# Interface edits in a nanobody directed at a PurP domain

The nanobody covers a surface of strands, helices and connecting loops on the IMP biosynthesis enzyme PurP N-terminal domain-containing protein from Nitrososphaerota. All structures and binding outcomes here are computed rather than measured.

Target sequence: MIKRSEMQKIASEYTDPKIGVLGSHSALEIMDGAKDEDFETVVYCQKGREVPYQRFNRIADEIKIVKKFKDMASPANQKLMRENNTIIVPHRSLTAYLGYDILENKLKVPIFGNRKLFQAEGKEKIREISIIC

Starting nanobody: QVQLQESGGGLVQAGGSLRLSCTTSGLTSSITAISWFRQAPGEEREFVGAISWKGRFTDYADSVKGRFTISRDNAKNTFYLQMNSLKTEDTAVYYCAALSGFIYRDDDGYDYWGQGTQVTVSS

The two are predicted to dock like this:
């Protein structure tokens, strides 16, 4: 089980955190909310699915092409996401693609609680990092 | 548009050293890593190693670990492959490739490739 304190330590070392989201039909909505709170955004989308994010580049600051979302769980790719100061917004698609074992035990990338990101009391609460343990 | 150009290949004796360069232009903010691949005659292209765009992370194939080092010029858009303790089985065309997402050890996840530079290691 990944410890909350370990993820909080990782996120505390970020200099300019970015909100990462998997390219699903709700990804633009999530990134738009993140932009409203002055976060940079990165979308991970499968090859051939990137056109909507290219058209809305004011909302999607970075577009990262992936073959399969499960590939994010490799040790090398987790390091890349941490190097890019990435905090992932979780939802059911994340669990469906990665499964509970990876999310709970192997993916050492900070994950926001969705409520704290978009329904928090203000920007100060959004900057507190929520970690799945 | 992203363009990659390898240079520095040549003939070298076994046990020797050689440094390859990958000069890049047109890189976008989406580029995550630069990778090196090699292809011997009659073989599939194989992963050699990768360096993240910021240079803080490297990954190497087992066959080259401890002998090859990938680095980036801090001020420039050039990446290097330093090859030490070269063996005849290192003879290949070496390619650099740019990655806009995740690092992959196979070659079908890369959209941008250089033309390649020949490295020949003689016994």
């Amino acid at each position: 089980m990944i410890k909350r304190s370990e993820m909080q330590k990782i996120a505390s070392e970020y200099t300019d955190p970015k909100i990462g989201v998997l390219g699903s039909h709700s990804a633009l909505e999530i990134m738009d909310g993140a932009k409203d709170e002055d976060f940079e955004t990165v979308v991970y989308c499968q090859k051939g699915r990137e056109v909507p994010y290219q058209r809305f580049n004011r909302i999607a600051d970075e577009i990262k092409i992936v073959k399969k979302f499960k590939d994010m769980a490799s040790p090398a790719n987790q390091k890349l996401m941490r190097e890019n100061n990435t905090i992932i917004v979780p939802h059911r698609s994340l669990t469906a693609y990665l499964g509970y074992d990876i999310l709970e035990n192997k993916l050492k990338v900070p994950i926001f609680g969705n409520r704290k990101l978009f329904q928090a009391e203000g920007k100060e609460k959004i900057r507190e990092i929520s970690i799945i343990c | 548009q992203v363009q990659l150009q390898e240079s520095g290949g040549g003939l070298v004796q076994a046990g020797g050293s050689l440094r390859l360069s990958c000069t890049t232009s047109g890189l976008t903010s989406s580029i995550t890593a630069i990778s090196w691949f090699r292809q011997a005659p009659g073989e599939e292209r194989e992963f050699v190693g990768a360096i993240s765009w910021k240079g803080r992370f490297t990954d190497y194939a087992d066959s080259v670990k401890g002998r090859f080092t990938i680095s980036r010029d801090n001020a420039k858009n050039t990446f290097y492959l330093q090859m030490n303790s070269l063996k005849t089985e290192d003879t290949a065309v070496y390619y650099c490739a740019a990655l806009s997402g995740f690092i992959y050890r196979d070659d079908d996840g890369y959209d941008y490739w250089g033309q390649g530079t020949q490295v020949t290691v003689s016994s």

Numbering is sequential along each chain and follows no antibody scheme. Every edit is to the binder, and each variant is built on, and compared with, the running best.

## 1. I to L at position 103

I103, in CDR3, rests against target L80 and has a backbone hydrogen bond to target N77. In this binder, leucine is predicted to boost binding, and it is carried forward. L103 makes the same contacts, so they do not explain the gain.

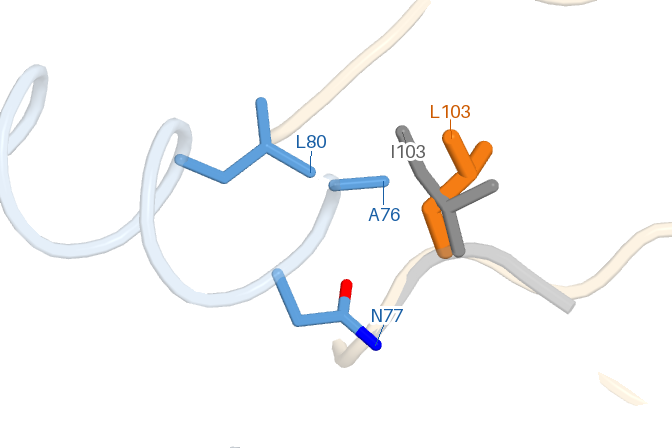
I to L at position 103, with the old side chain gray, the new one orange and target A76, N77 and L80 blue. The close-ups each come from a single predicted structure, whose polar contacts are dashed; the discussion ignores those that don't recur across predictions.

## 2. S to N at position 52

S52, in CDR2, hydrogen-bonds to target E83. As a variant of the running best, the asparagine form is a weaker predicted binder. N52 lies against target L80 instead of bonding to E83, and binder K54 also stops packing against E83. The longer amide probably cannot reproduce serine's geometry.

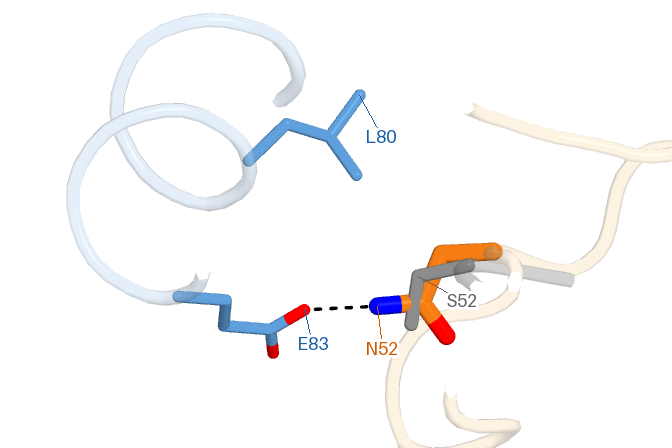
S to N at position 52, beside target L80 and E83.

## 3. D to N at position 106

D106, in CDR3, forms a salt bridge with target K67. With asparagine, modelled binding stays about level, and the edit is not kept. N106 hydrogen-bonds to the same lysine, while binder F102 loses contact with target M81. A neutral partner appears sufficient here.

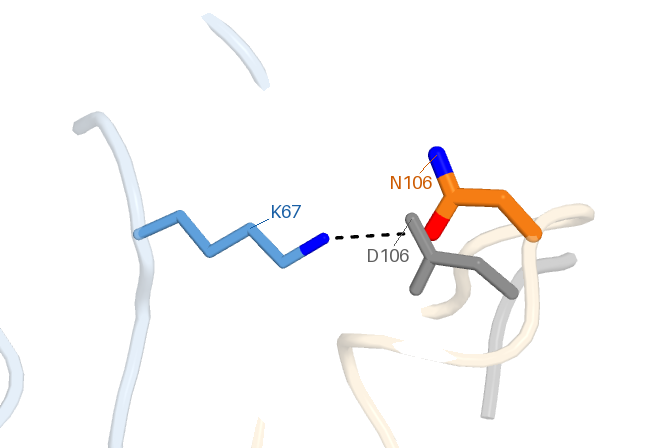
D to N at position 106, beside target K67.

## 4. F to A at position 102

F102, in CDR3, nestles among target Y44, V66, D71, M72, N77 and M81. Our calculations indicate that alanine disfavors complex formation. A102 gains a backbone-to-backbone hydrogen bond with target I65 but loses the ring's packing. A methyl group is probably too small for this largely nonpolar pocket.

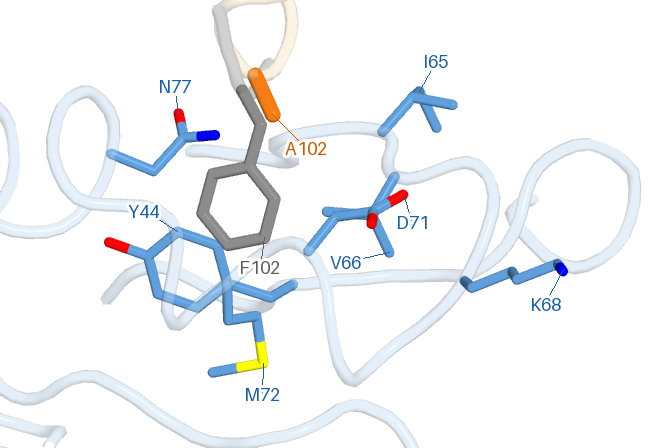
F to A at position 102, among target Y44, I65, V66, D71, M72 and N77.

## 5. S to T at position 52 and G to S at position 101

S52 bonds to target E83, while G101 in CDR3 only grazes target K64 and I65. With threonine and serine in their places, affinity is expected to decrease sharply. No reliable binding arrangement emerges. Both edits add bulk, but this variant alone cannot separate their effects.

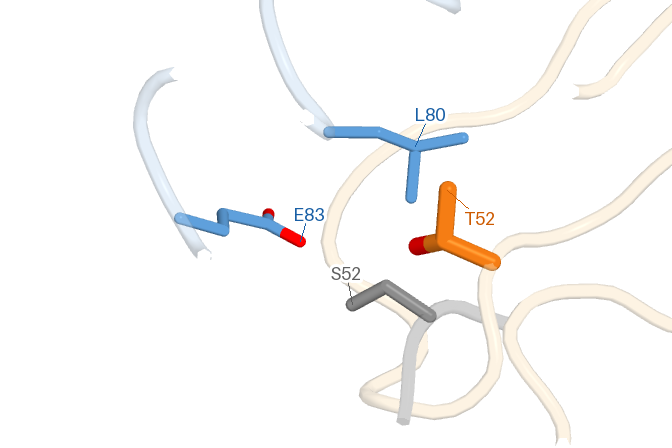
S to T at position 52, one of the paired edits, near target L80 and E83.

## 6. G to H at position 55 and L to Q at position 103

G55, in CDR2, brushes target E83, and L103 contacts target N77 and L80. In this binder, the pair greatly reduces predicted binding. The complex cannot be modelled with confidence. Histidine might strain a turn that needs glycine, or polar glutamine might suit target L80 poorly, but neither edit is isolated.

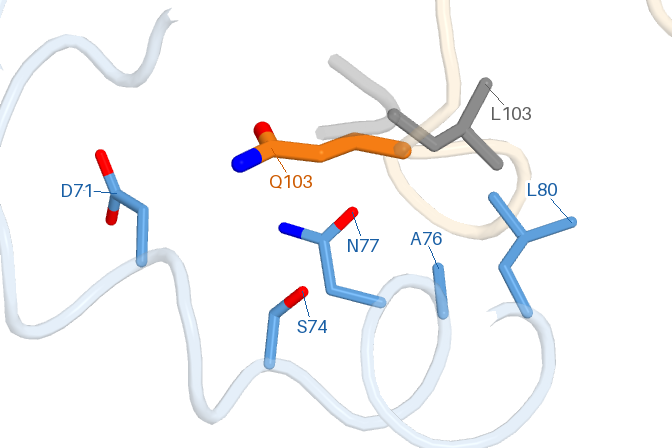
L to Q at position 103, near target D71, A76, N77 and L80.

## 7. S to T at position 52

S52, the hydrogen-bond partner of target E83, now changes to threonine alone. This variant is computed to be a far weaker binder than the running best. It has no dependable placement on the target, so this edit could by itself account for variant 5. Threonine keeps a hydroxyl, which suggests that its extra methyl crowds the site or turns the hydroxyl away.

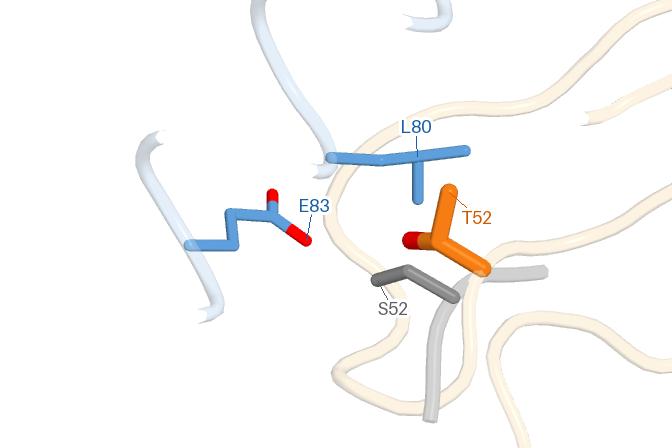
S to T at position 52, beside target L80 and E83.

## 8. K to R at position 54

K54, in CDR2, lies against target E83. With arginine, predicted binding essentially stays put, and lysine is retained. R54 makes the same contact, so either long, positive side chain seems to suit the glutamate.

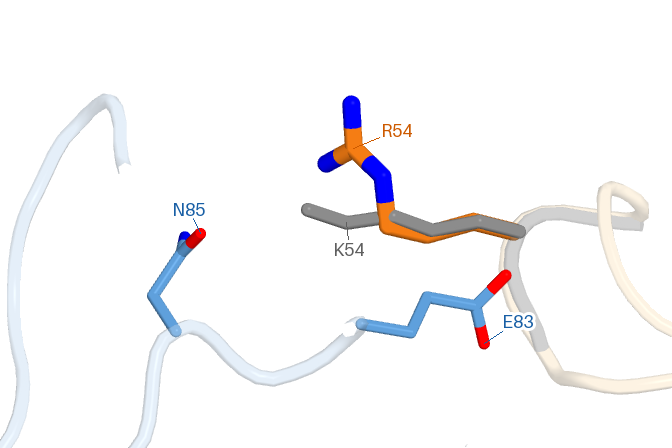
K to R at position 54, near target E83 and N85.

## 9. R to N at position 56 and L to V at position 99

R56, in CDR2, leans on target E83 and bonds to it through the backbone, while L99 in CDR3 has no consistent target contact. Our calculations indicate that the pair favors complex formation, and both edits are carried forward. N56 still touches E83 without the hydrogen bond, V99 makes no lasting contact, and binder F102 loses target M81. These contacts do not explain the gain, and neither edit can be credited alone.

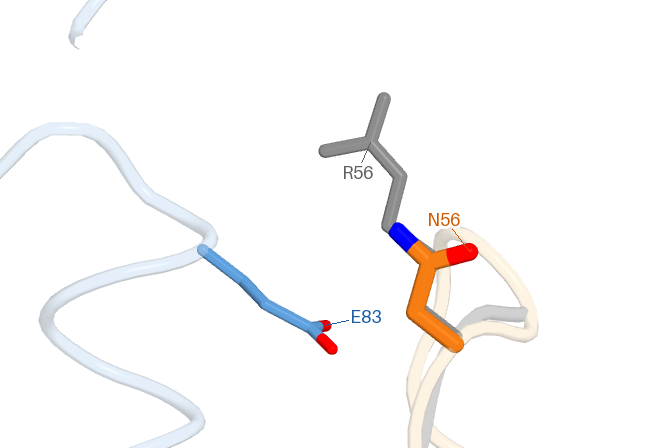
R to N at position 56, beside target E83.

## 10. G to Y at position 101

G101 lightly touches target K64, I65 and V66. With tyrosine here, affinity is expected to fall steeply. Y101 presses against target K64 and I65, and binder F102 regains target M81. However, binder T32 loses its hydrogen bond to target K64, and both T32 and binder L103 come away from target L80. The ring probably wedges the neighboring loops out of position.

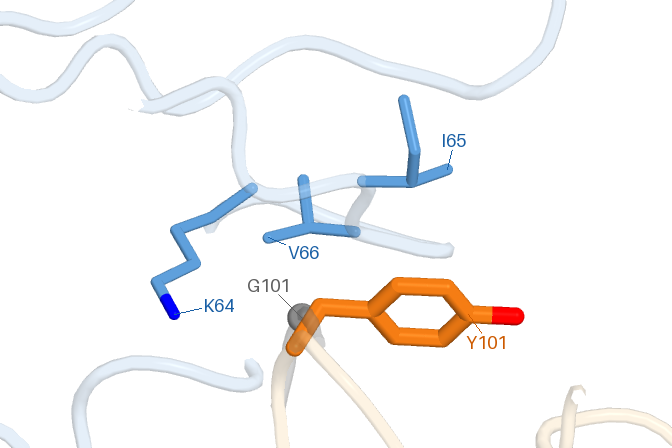
G to Y at position 101, against target K64, I65 and V66.

## 11. F to K at position 102

F102 sits among target Y44, V66, D71, M72 and N77. In this binder, lysine is predicted to reduce binding severely. No trustworthy bound structure results. Lysine lacks the ring's broad face, and burying its charge is probably costly even with target D71 nearby.

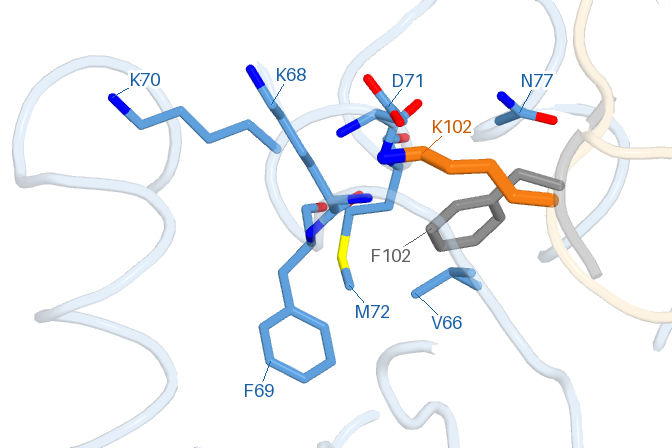
F to K at position 102, laid onto the earlier design's pose near target V66, D71, M72 and N77.

## 12. S to N at position 52

S52 still bonds to target E83 in the running best, which now carries N56 and V99. The asparagine variant is again a weaker predicted binder. N52 trades the hydrogen bond for contact with target L80, which binder T32 no longer touches. The preference for serine apparently survives the nearby change.

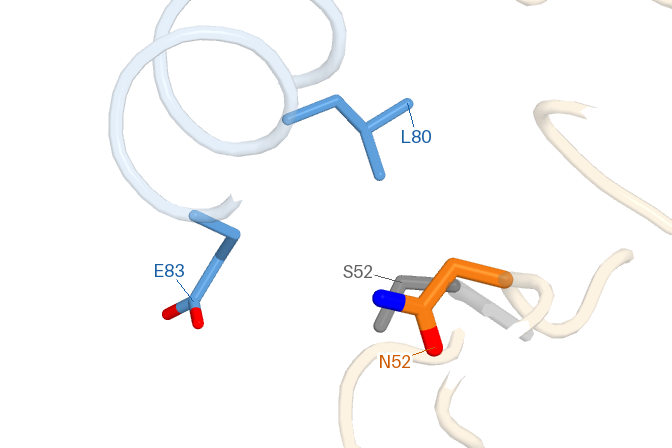
S to N at position 52, with target L80 and E83.

## 13. G to E at position 101 and L to E at position 103

G101 skims target K64, I65 and V66, while L103 meets target N77 and L80. With both glutamates, modelled binding goes far down. The binder's placement becomes uncertain. Crowding at position 101 and charge beside target L80 are both plausible causes, and the pair does not distinguish them.

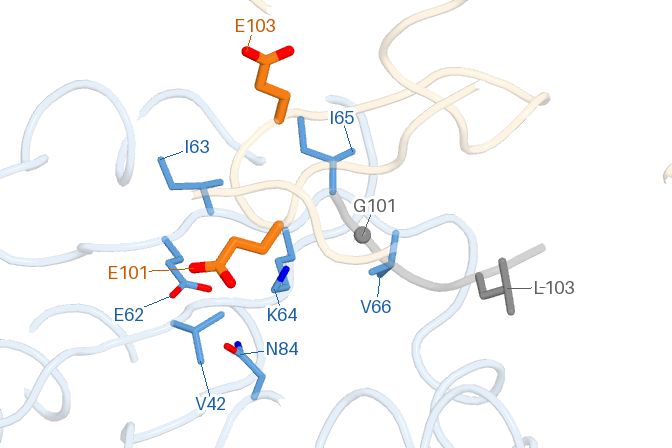
G to E at position 101 and L to E at position 103, laid onto the earlier design's pose near target K64, I65, V66 and N84.

## 14. T to D at position 32

T32, in CDR1, hydrogen-bonds to target K64 and touches target L80. Our calculations indicate that aspartate favors complex formation, and it is carried forward. D32 keeps the L80 contact, forms a salt bridge with K64 and hydrogen-bonds to target N84.

Elsewhere, binder K54 gains a backbone bond to target E83, and binder S100 bonds to target K64 through its side chain instead of its backbone. Binder L103 leaves target L80, and binder Y104 loses its hydrogen bond to target D71. The charge pairing and new bonds probably outweigh these losses.

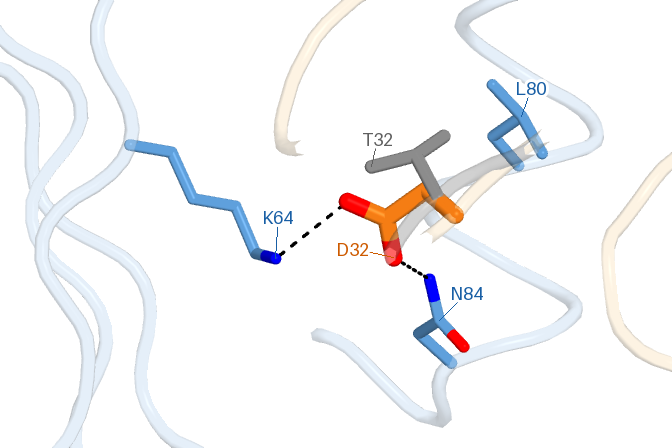
T to D at position 32, among target K64, L80 and N84.

## 15. D to T at positions 106 and 108

Both CDR3 aspartates form salt bridges with target K67. With threonines in their places, affinity is expected to stay about the same, and the aspartates are retained. T108 hydrogen-bonds to the lysine, while T106 scarcely reaches it. These bridges may contribute little because water competes for the charges.

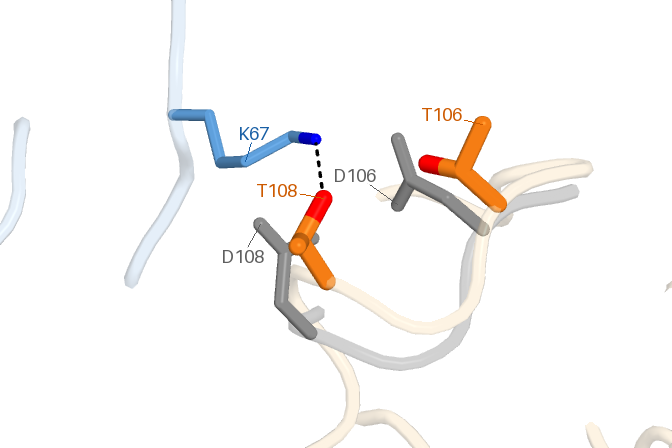
D to T at positions 106 and 108, beside target K67.

## 16. S to T at position 30 and F to T at position 102

S30, in CDR1, has a backbone hydrogen bond to target K64, and F102 fills the pocket around target Y44, V66 and M72. In this binder, the pair sharply reduces computed binding. T30 only grazes K64, and T102 reaches just target D71 and N77. Binder K54 and S100 lose the bonds gained in variant 14, although binder Y104 recovers its bond to target D71. Loss of the ring is a likely cause, given variants 4 and 11, but T30 may contribute.

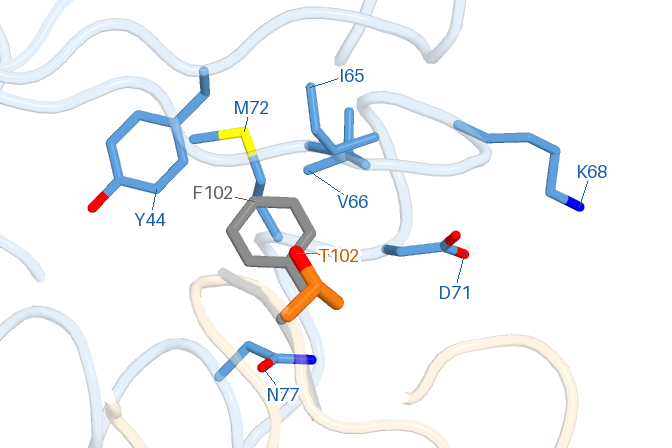
F to T at position 102, among target Y44, V66, D71, M72 and N77.

## 17. D to N at position 106

D106 still pairs with target K67 in the running best, which now includes D32. The asparagine variant is predicted to be about as effective a binder, and it is not adopted. N106 again substitutes a hydrogen bond for the salt bridge, suggesting that this charge is dispensable.

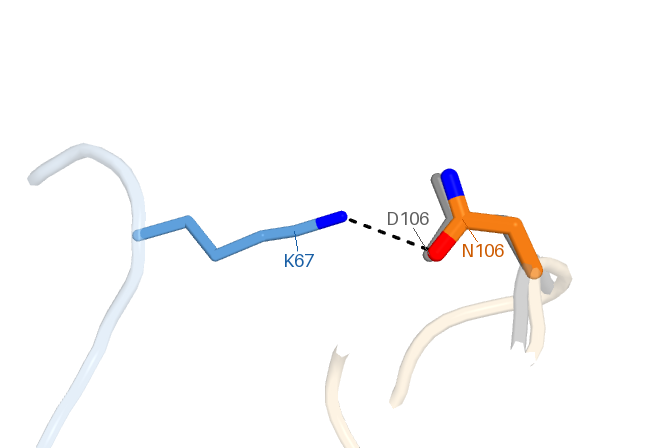
D to N at position 106, with target K67.

## 18. F to K at position 57

F57, in CDR2, covers A76, K79 and L80 on a target helix. With lysine, predicted binding drops steeply. No credible complex is obtained. The edit probably removes a nonpolar cover from the helix while bringing a repelling charge near target K79.

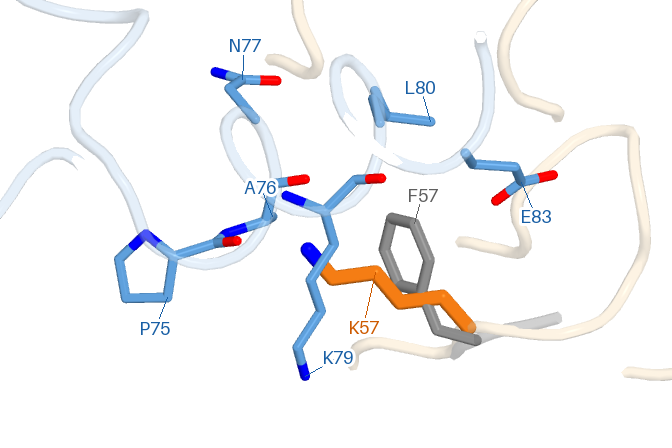
F to K at position 57, laid onto the earlier design's pose near target A76, K79, L80 and E83.

## What the target wants from a binder

The overall best is variant 14, which is modelled with a confident interface and predicted to bind far better than the start. It carries T to D at position 32, R to N at position 56, L to V at position 99 and I to L at position 103.

Final nanobody: QVQLQESGGGLVQAGGSLRLSCTTSGLTSSIDAISWFRQAPGEEREFVGAISWKGNFTDYADSVKGRFTISRDNAKNTFYLQMNSLKTEDTAVYYCAAVSGFLYRDDDGYDYWGQGTQVTVSS

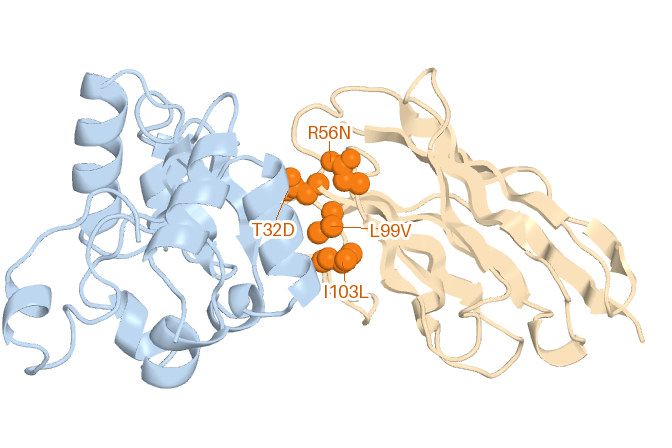
The whole final complex, with the target pale blue, the binder pale orange and side chains that differ from the start as orange spheres.

The predictions favor aromatic anchors, with binder F102 in the pocket around target Y44, V66 and M72, and binder F57 over target A76, K79 and L80. They also favor aspartate at binder position 32, facing target K64 and N84, and a compact serine at 52, facing target E83. Leucine is preferred to isoleucine at 103, while N56 and V99 are supported only as a pair.

The modelled interface tolerates arginine at binder position 54 and neutral polar residues at 106 and 108, opposite target K67. The predictions argue against a small or charged residue at 102, lysine at 57, even modest enlargement at 52, and a bulky side chain in place of binder G101 beside the target strand.